The target is a YbjN domain-containing protein from a Planctomycetota bacterium, or possibly one domain of it: MDIDTLINDLAREREWNLLYLRDEDSYRITMRTPGDRFQDVYVSFRQDDEGSWVASIWSVVSDADDFDFSDPRELLRFNWRNIYGSLALRGEQVVLLQNQFAEEANWNEVGRAIHSIGLNADSMEKGIYGDRDEN

The starting binder is a nanobody: QVQLVESGGGLVQAGGSLRLSCAASGISPSNTVMAWYRQDPGKQRALVARILNPRNIAYDDSVKGRFTISRDNAKNTVHLQMNSLKPEDTAVYYCNAYRILRDKEYWGQGTQVTVSS

Here is the predicted structure of the unmutated complex.
């Protein structure tokens, strides 16, 4: 239920590095990914129009200028197919993003989302910037 | 069904040139990394060149300046122009496609390149 306790407990269990960014009211979670790499996943908070707290789980894929937007339908098909996170623009960055209510947070759902979003964003970043063979 | 079909391999004398081609079908060129790998007997496949778009190309150090990768998205083909060939370039060359949004990798059946002294 308490999203702050849940995030701290998940990070401890999974040995993720956790930092709270006070000025942004956000957590930064750093995880190890395949190939001796690391990926940051953020959890940010905002209220919806009815005052409910929403947790936004997101991770950077690339700068928008580096991302291929030439087939928008394929991006929409990816969003339908992908269970944890959807492609979105956050300013000048392409991110994987999942929004969910913070008040009803489920350990398995939050843990799977953080892990999957981090792994997938890192994998896409590797594909875009050509680090597949160099780690 | 994704298919990658290589052509253009063969026997050539050192100092010569070959142009490998790969015809892709069943795959959108968007967000797809196309690449050429080589395989020596008993070894894992090694990257030779890759292309996402004209601004995003990478080469193995051993082929820089001699090989050029290019793609034609309208024909859904990728090419490897191999110039100044050396006996060390002898290998089976494989076309590879990596679909970023699906995290899926596809391989062709390979084409033999043999460079004689």
């Amino acid at each position: 239920m308490d999203i702050d306790t849940l995030i701290n407990d998940l990070a401890r269990e999974r040995e993720w590095n956790l930092l709270y960014l006070r000025d942004e009211d956000s957590y930064r979670i750093t995880m190890r990914t395949p190939g001796d790499r690391f990926q940051d996943v953020y959890v940010s908070f905002r209220q919806d129009d009815e005052g409910s707290w929403v947790a936004s789980i997101w991770s950077v894929v690339s700068d928008a200028d580096d991302f291929d937007f030439s087939d928008p339908r394929e991006l929409l098909r990816f969003n339908w197919r992908n269970i944890y996170g959807s492609l979105a623009l956050r300013g000048e960055q392409v991110v994987l993003l999942q929004n969910q209510f913070a008040e009803e947070a489920n350990w398995n759902e939050v843990g799977r989302a953080i892990h999957s979003i981090g792994l997938n964003a890192d994998s896409m970043e590797k594909g875009i910037y050509g680090d597949r063979d160099e780690n | 069904q994704v298919q990658l079909v290589e052509s253009g391999g063969g026997l050539v004398q050192a100092g010569g040139s070959l142009r490998l081609s790969c015809a892709a079908s069943g795959i959108s060129p968007s967000n797809t990394v196309m690449a050429w790998y080589r395989q020596d007997p008993g070894k894992q496949r090694a990257l030779v060149a890759r292309i996402l778009n004209p601004r995003n190309i990478a080469y193995d150090d051993s082929v820089k300046g001699r090989f050029t990768i290019s793609r034609d998205n309208a024909k859904n083909t990728v090419h490897l122009q191999m110039n100044s060939l050396k006996p060390e370039d002898t290998a089976v060359y494989y076309c590879n496609a990596y679909r970023i949004l699906r995290d899926k990798e596809y391989w062709g059946q390979g084409t033999q390149v043999t460079v004689s002294s």

The site is largely helical. On the target it takes in an acidic stretch (Asp65, Asp66, Asp68, Asp71), a helix bearing Glu74, Leu75, Phe78 and Arg81, and another running from Ser123 to Tyr129. The nanobody, numbered sequentially along its chain, meets the acidic stretch with CDR1 and the other two helices mainly with CDR3. All structures and binding changes here are computed predictions, unconfirmed by measurement.

R102Y, in CDR3, is predicted to bind far better than the starting design. The binder's Arg102 lies against the target's Arg81, putting two positive charges together. Tyrosine keeps that contact without the charge, leans on target Phe78 and hydrogen-bonds to Glu74. Relief of the repulsion is the likeliest reason for the gain, and Tyr102 is carried forward.

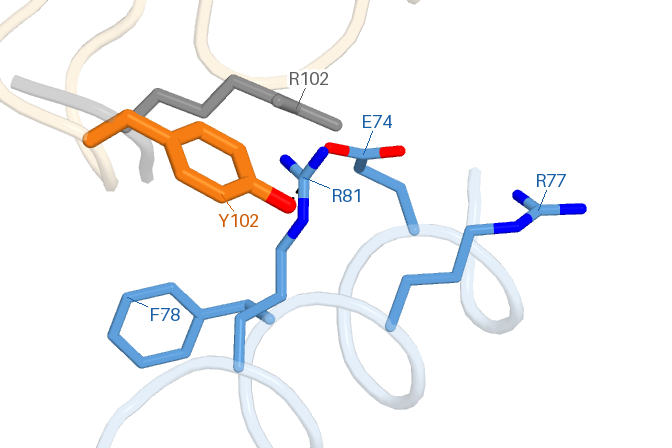
R102Y near target Glu74, Arg77, Phe78 and Arg81, with the old side chain in gray, the new one in orange and the target's residues in blue. Each close-up shows one of several predicted models, with close polar atoms joined by dashes; the text counts only contacts that most of the models share.

With N31R, in CDR1, computed binding goes down sharply from the best design so far. Asn31 hydrogen-bonds to the backbone of target Asp68. Arginine might seem suited to such acidic surroundings, but the variant cannot be placed on the target with confidence, so its contacts are unknown. Possibly the position needs a compact side chain.

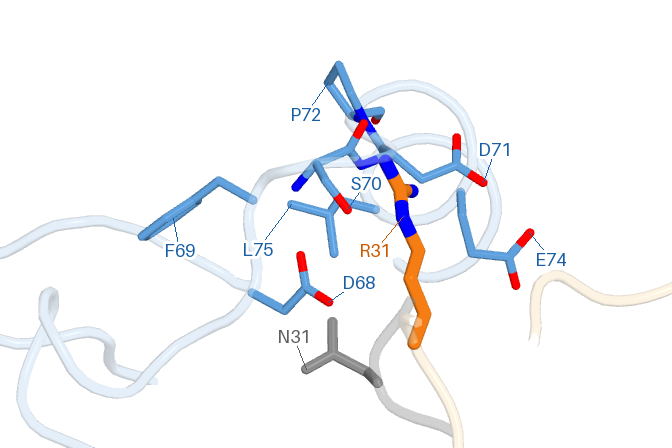
N31R, laid onto the earlier design's pose, near target Asp68, Phe69, Ser70, Asp71, Pro72, Glu74 and Leu75.

R99Y, in CDR3, ranks far lower than the best design so far. Arg99 forms a salt bridge with target Glu74. Tyrosine still touches and hydrogen-bonds to that glutamate, but a neutral hydroxyl is probably a poor replacement for a complementary charge. The binder's Leu101 also loses hold of target Phe67 and Leu87.

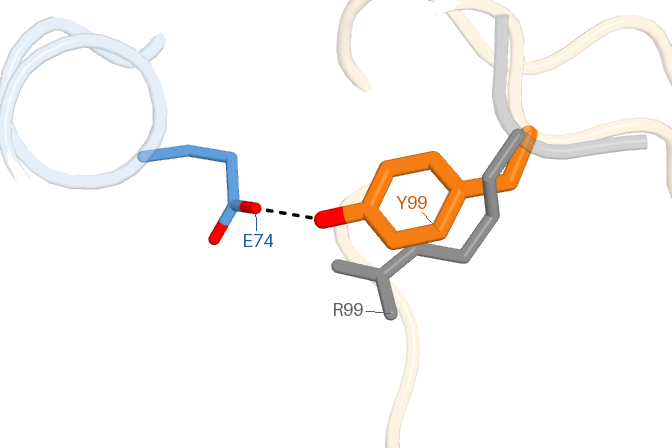
R99Y beside target Glu74.

S30H, in CDR1, is predicted to diminish binding. Histidine preserves the serine's hydrogen bond to target Asp68 and adds contact with Ser70 and Asp71. Meanwhile, the binder's Leu101 leaves target Phe67 and Leu87, and its Tyr102 loses the hydrogen bond to Glu74. The cost may lie in these CDR3 shifts, since the local contacts do not explain it.

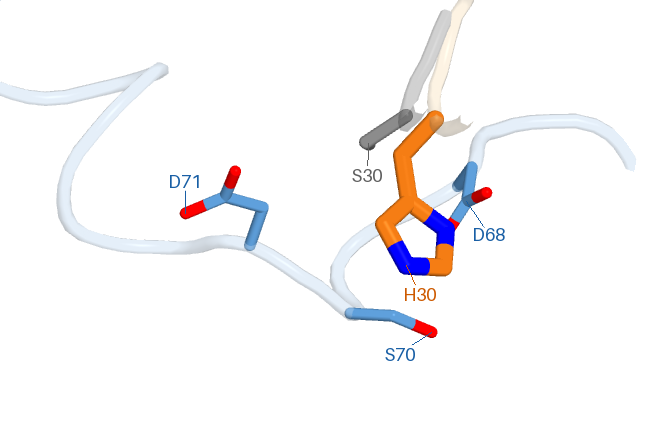
S30H near target Asp68, Ser70 and Asp71.

N53L, in CDR2, is predicted to stabilize the complex. Asn53 has no lasting contact with the target, whereas leucine rests against its Asp66 and Asp68. Even aspartates offer some nonpolar surface near the backbone, and covering it plausibly helps. The binder's Ser30 also switches its hydrogen bonding from target Asp68 to Ser70 and Glu74. Leu53 joins Tyr102 in the best design so far.

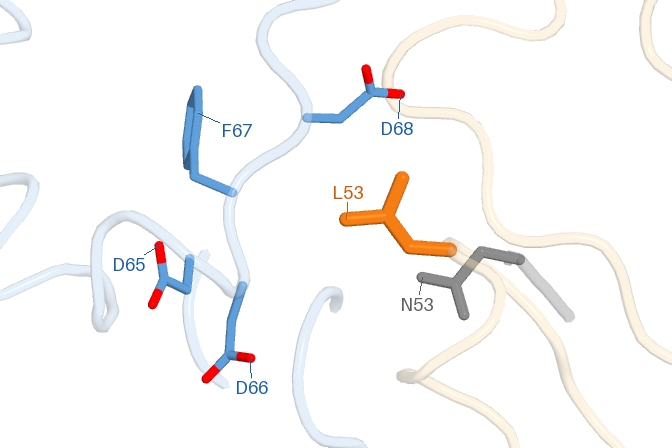
N53L near target Asp65, Asp66, Phe67 and Asp68.

S30Y ranks about level with that design. The serine's hydrogen bonds to target Ser70 and Glu74 give way to ring contacts with Ser70 and Asp71, apparently an even trade. Position 30 can therefore accommodate a large residue, at least in this background, but Ser30 stays.

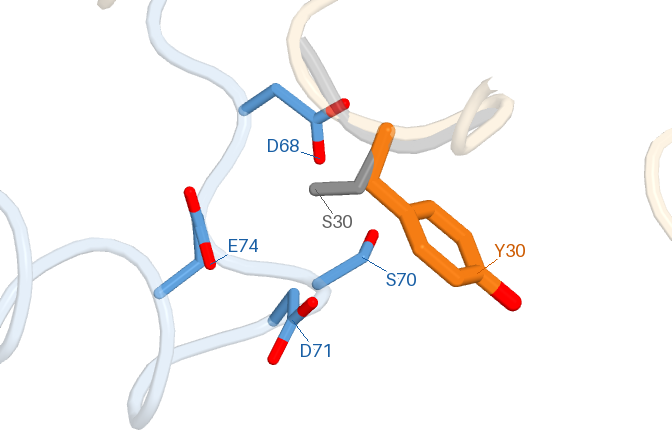
S30Y near target Asp68, Ser70, Asp71 and Glu74.

N56V, in CDR2, ranks higher than the best design so far. Asn56 only grazes target Asp66, Ile128 and Tyr129, while valine settles against Asp66 and Ile128. A short, branched hydrocarbon is a natural partner for isoleucine, which probably accounts for the gain. The binder's Leu53 and Leu101 also pick up target Phe67 and Leu75, respectively. Val56 is kept, and the comparison is now with the design carrying Tyr102, Leu53 and Val56.

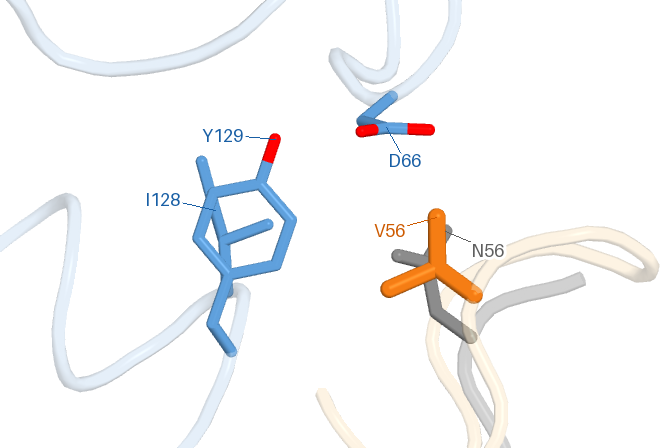
N56V near target Asp66, Ile128 and Tyr129.

L52K, also in CDR2, is predicted to destabilize the complex severely. Leu52 lies against target Ile128. Lysine instead hydrogen-bonds to the backbone of Gly127 and Ile128, and the binder's Arg50 loses its own bonds to those same residues. The pose shifts, and Leu53 comes off target Asp66. The lysine seems to sacrifice a hydrophobic contact only to compete for sites already served.

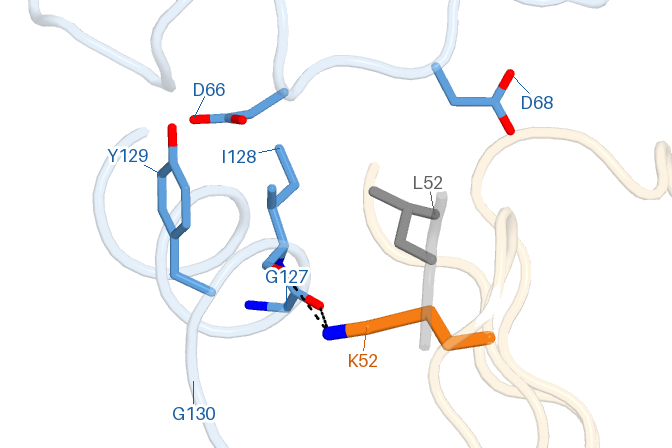
L52K near target Asp66, Asp68, Gly127, Ile128, Tyr129 and Gly130.

L53P is predicted to bind much worse than the best design so far. Leucine spans target Asp66, Phe67 and Asp68, but proline only brushes Asp68. The binder's Arg55 also loses its hydrogen bond to the backbone of target Asp65, suggesting that proline alters the loop as well as shortening its reach.

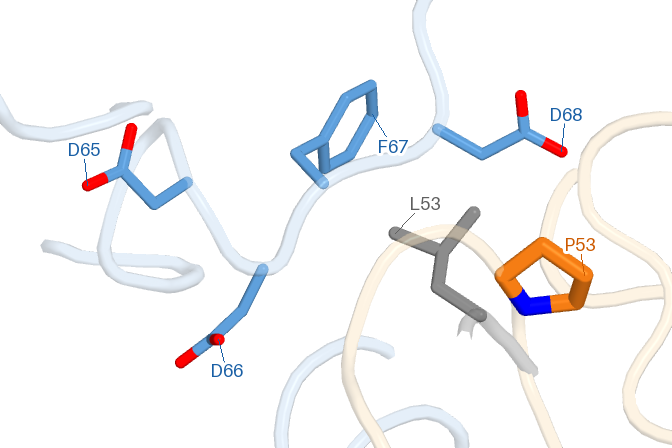
L53P near target Asp65, Asp66, Phe67 and Asp68.

With L53R, computed binding goes down. Arginine hydrogen-bonds to the backbone of target Asp65 and stays against Asp68, but gives up Asp66 and Phe67 and forms no salt bridge. Despite all the nearby carboxylates, this position appears to value nonpolar coverage over positive charge.

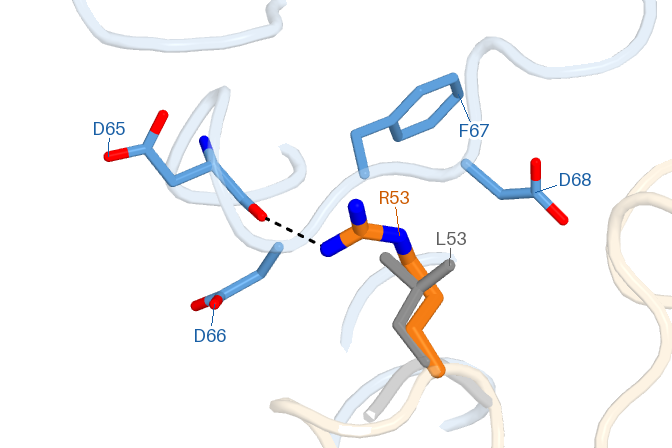
L53R near target Asp65, Asp66, Phe67 and Asp68.

L101N, in CDR3, ranks lower than the best design so far. Leu101 sits against target Glu74, Leu75 and Phe78, and its backbone hydrogen-bonds to Arg81. Asparagine retains that bond and the Phe78 contact but loses the other two. The residues are similar in size, so the likely problem is a polar amide in a largely hydrophobic spot.

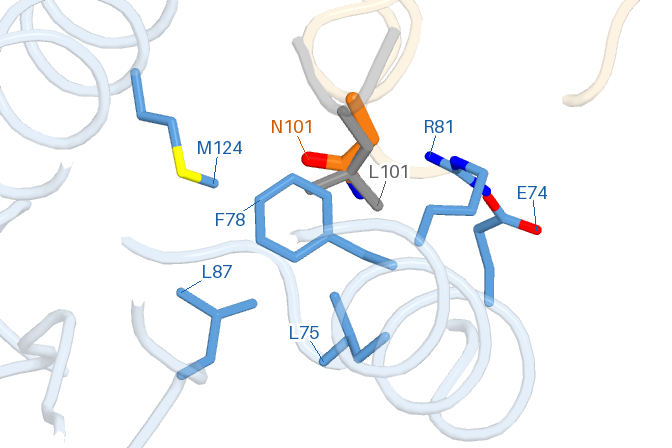
L101N near target Glu74, Leu75, Phe78, Arg81, Leu87 and Met124.

V56P is predicted to diminish binding greatly. Proline keeps neither of the valine's contacts with target Asp66 and Ile128, and the binder's Leu53 lets go of Asp66 and Phe67 too. New hydrogen bonds from binder Tyr98 and Asp103 to target Ser123 do not compensate. As at position 53, proline's constrained backbone may distort CDR2.

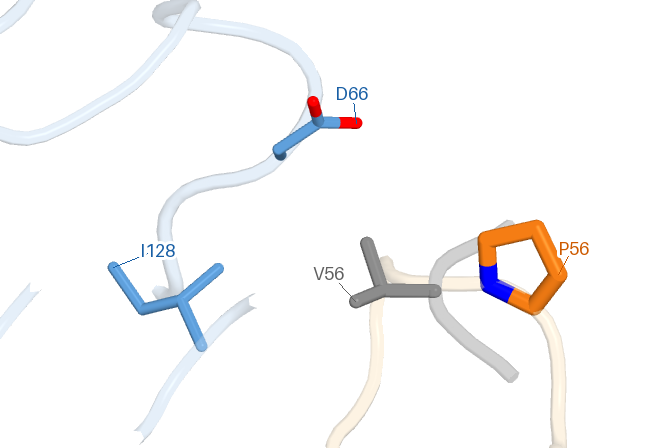
V56P near target Asp66 and Ile128.

V33I, in CDR1, is predicted to bind worse. Valine only skims target Gly127, and isoleucine's extra carbon makes a firmer contact. However, the binder's Leu53 loses target Phe67, and its Ser30 moves from Ser70 to Glu74. The added bulk may nudge the neighboring loops, though the contacts give no clear cause.

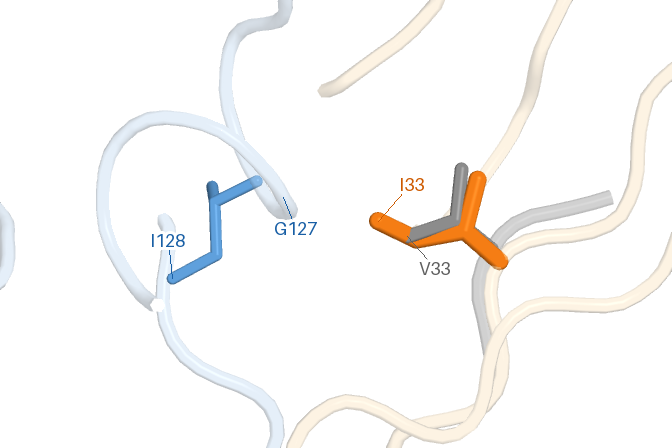
V33I near target Gly127 and Ile128.

L52G ranks lower than the best design so far. Removing the side chain removes the contact with target Ile128, and the binder's Arg55 no longer rests against Asp65. The drop is smaller than with lysine, suggesting that the leucine's hydrophobic contact is useful and that a misplaced charge costs more than an empty space.

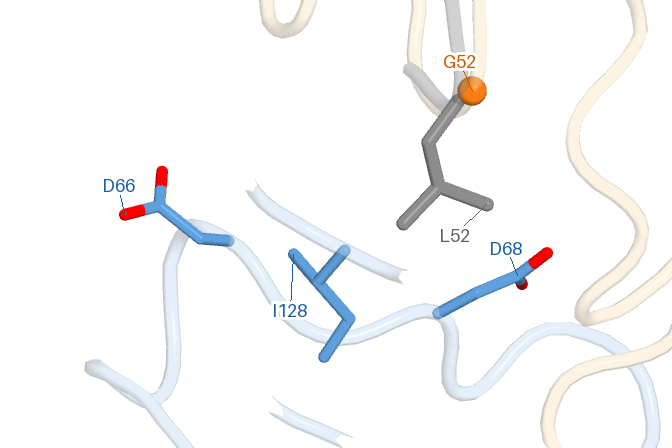
L52G near target Asp66, Asp68 and Ile128.

Y102E leaves computed binding essentially unchanged. In the best design so far, Tyr102 touches only target Arg81. Glutamate could in principle pair with that arginine, but it hardly reaches it and makes no salt bridge. With no advantage from the opposite charge, Tyr102 stays.

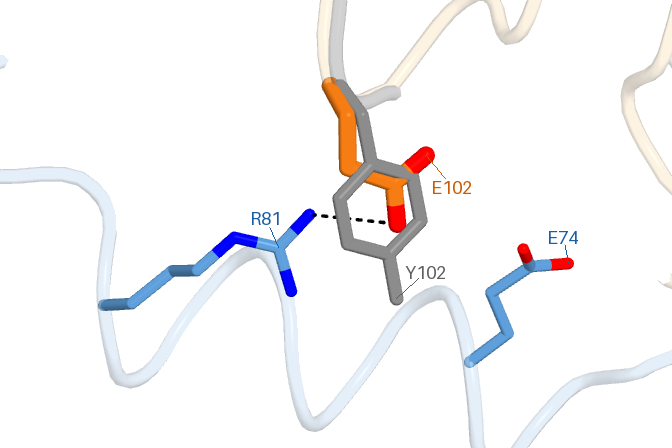
Y102E near target Glu74 and Arg81.

N31Y is predicted to destabilize the complex strongly. Tyrosine keeps the asparagine's hydrogen bonds with target Asp68, adds one to the backbone of Asp71, and spreads across Phe67, Asp71, Glu74 and Leu75. But the salt bridge between binder Arg99 and target Glu74 disappears, perhaps because the ring crowds it out. Together with N31R, this argues against bulk at position 31, however many contacts it brings.

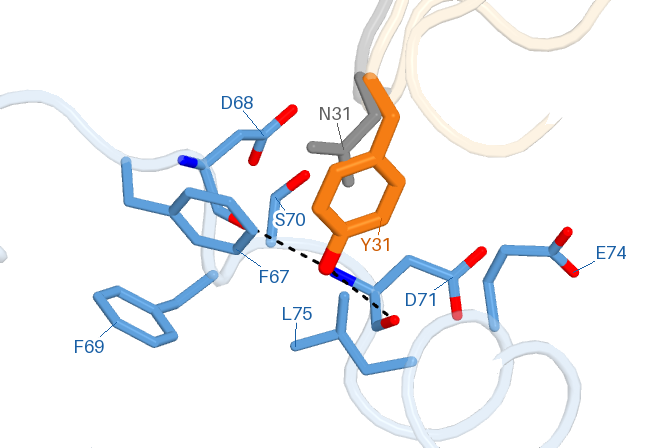
N31Y near target Phe67, Asp68, Phe69, Ser70, Asp71, Glu74 and Leu75.

Y102S ranks about the same as the best design so far, and is not adopted. Serine gives up the tyrosine's contact with target Arg81 and finds no other partner. Since tyrosine, glutamate and serine all fare alike, the large gain from R102Y most likely comes from removing the arginine, with little owed to the ring.

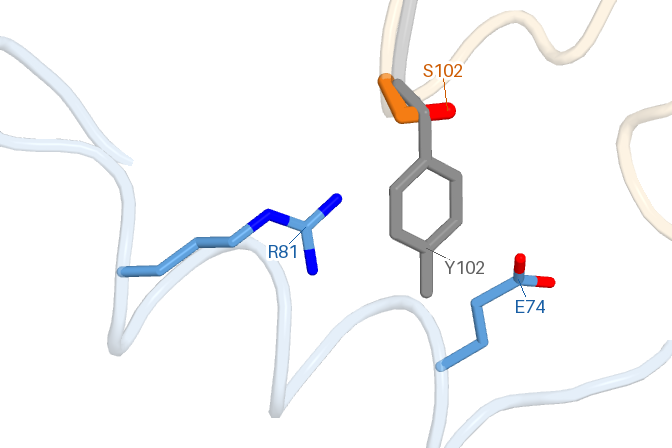
Y102S near target Glu74 and Arg81.

Y98H, in CDR3, is predicted to have little effect on binding. Tyr98 lies against target Gly127, which the smaller histidine scarcely meets. That contact seems to contribute little, and the mutation is not carried forward.

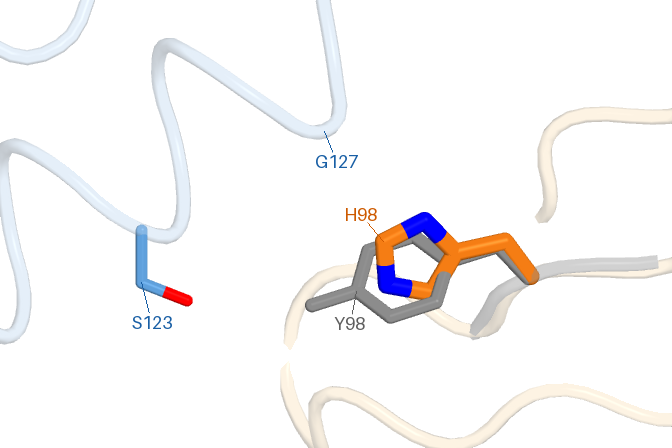
Y98H near target Ser123 and Gly127.

The best design overall combines R102Y, N53L and N56V. It ranks far higher than the start, and its interface is predicted with confidence: QVQLVESGGGLVQAGGSLRLSCAASGISPSNTVMAWYRQDPGKQRALVARILLPRVIAYDDSVKGRFTISRDNAKNTVHLQMNSLKPEDTAVYYCNAYRILYDKEYWGQGTQVTVSS

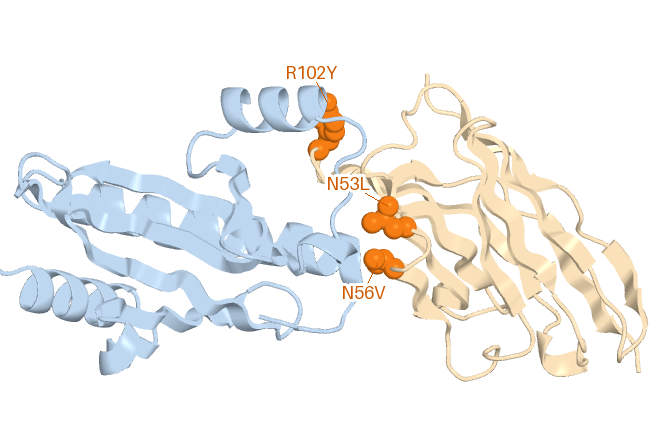
The whole final complex, with the target in pale blue, the binder in pale orange and the side chains that differ from the start as orange spheres.

For this target, the predictions favor nonpolar side chains at a few well-placed binder positions, supported by specific polar contacts. In CDR2, they favor Leu52 and Val56 against target Ile128, and Leu53 across target Asp66, Phe67 and Asp68. In CDR3, they favor a positive charge at 99 to pair with target Glu74, and leucine at 101 against target Leu75 and Phe78. CDR1 does best with the compact Asn31 at target Asp68 and with Val33 left as it is. Binder Arg50, Arg55 and Ile100 also contact the target in the final model, but are untested.

Position 102 accepts varied side chains, provided it appears to keep positive charge away from target Arg81. Position 98 tolerates histidine, and position 30 tolerates tyrosine but fares worse with histidine. The predictions disfavor proline at 53 or 56, bulk at 31, and the loss of leucine at 52 or 101. They also disfavor adding positive charge simply because the site is acidic, since the basic residues tried at 31, 52 and 53 all lower computed binding.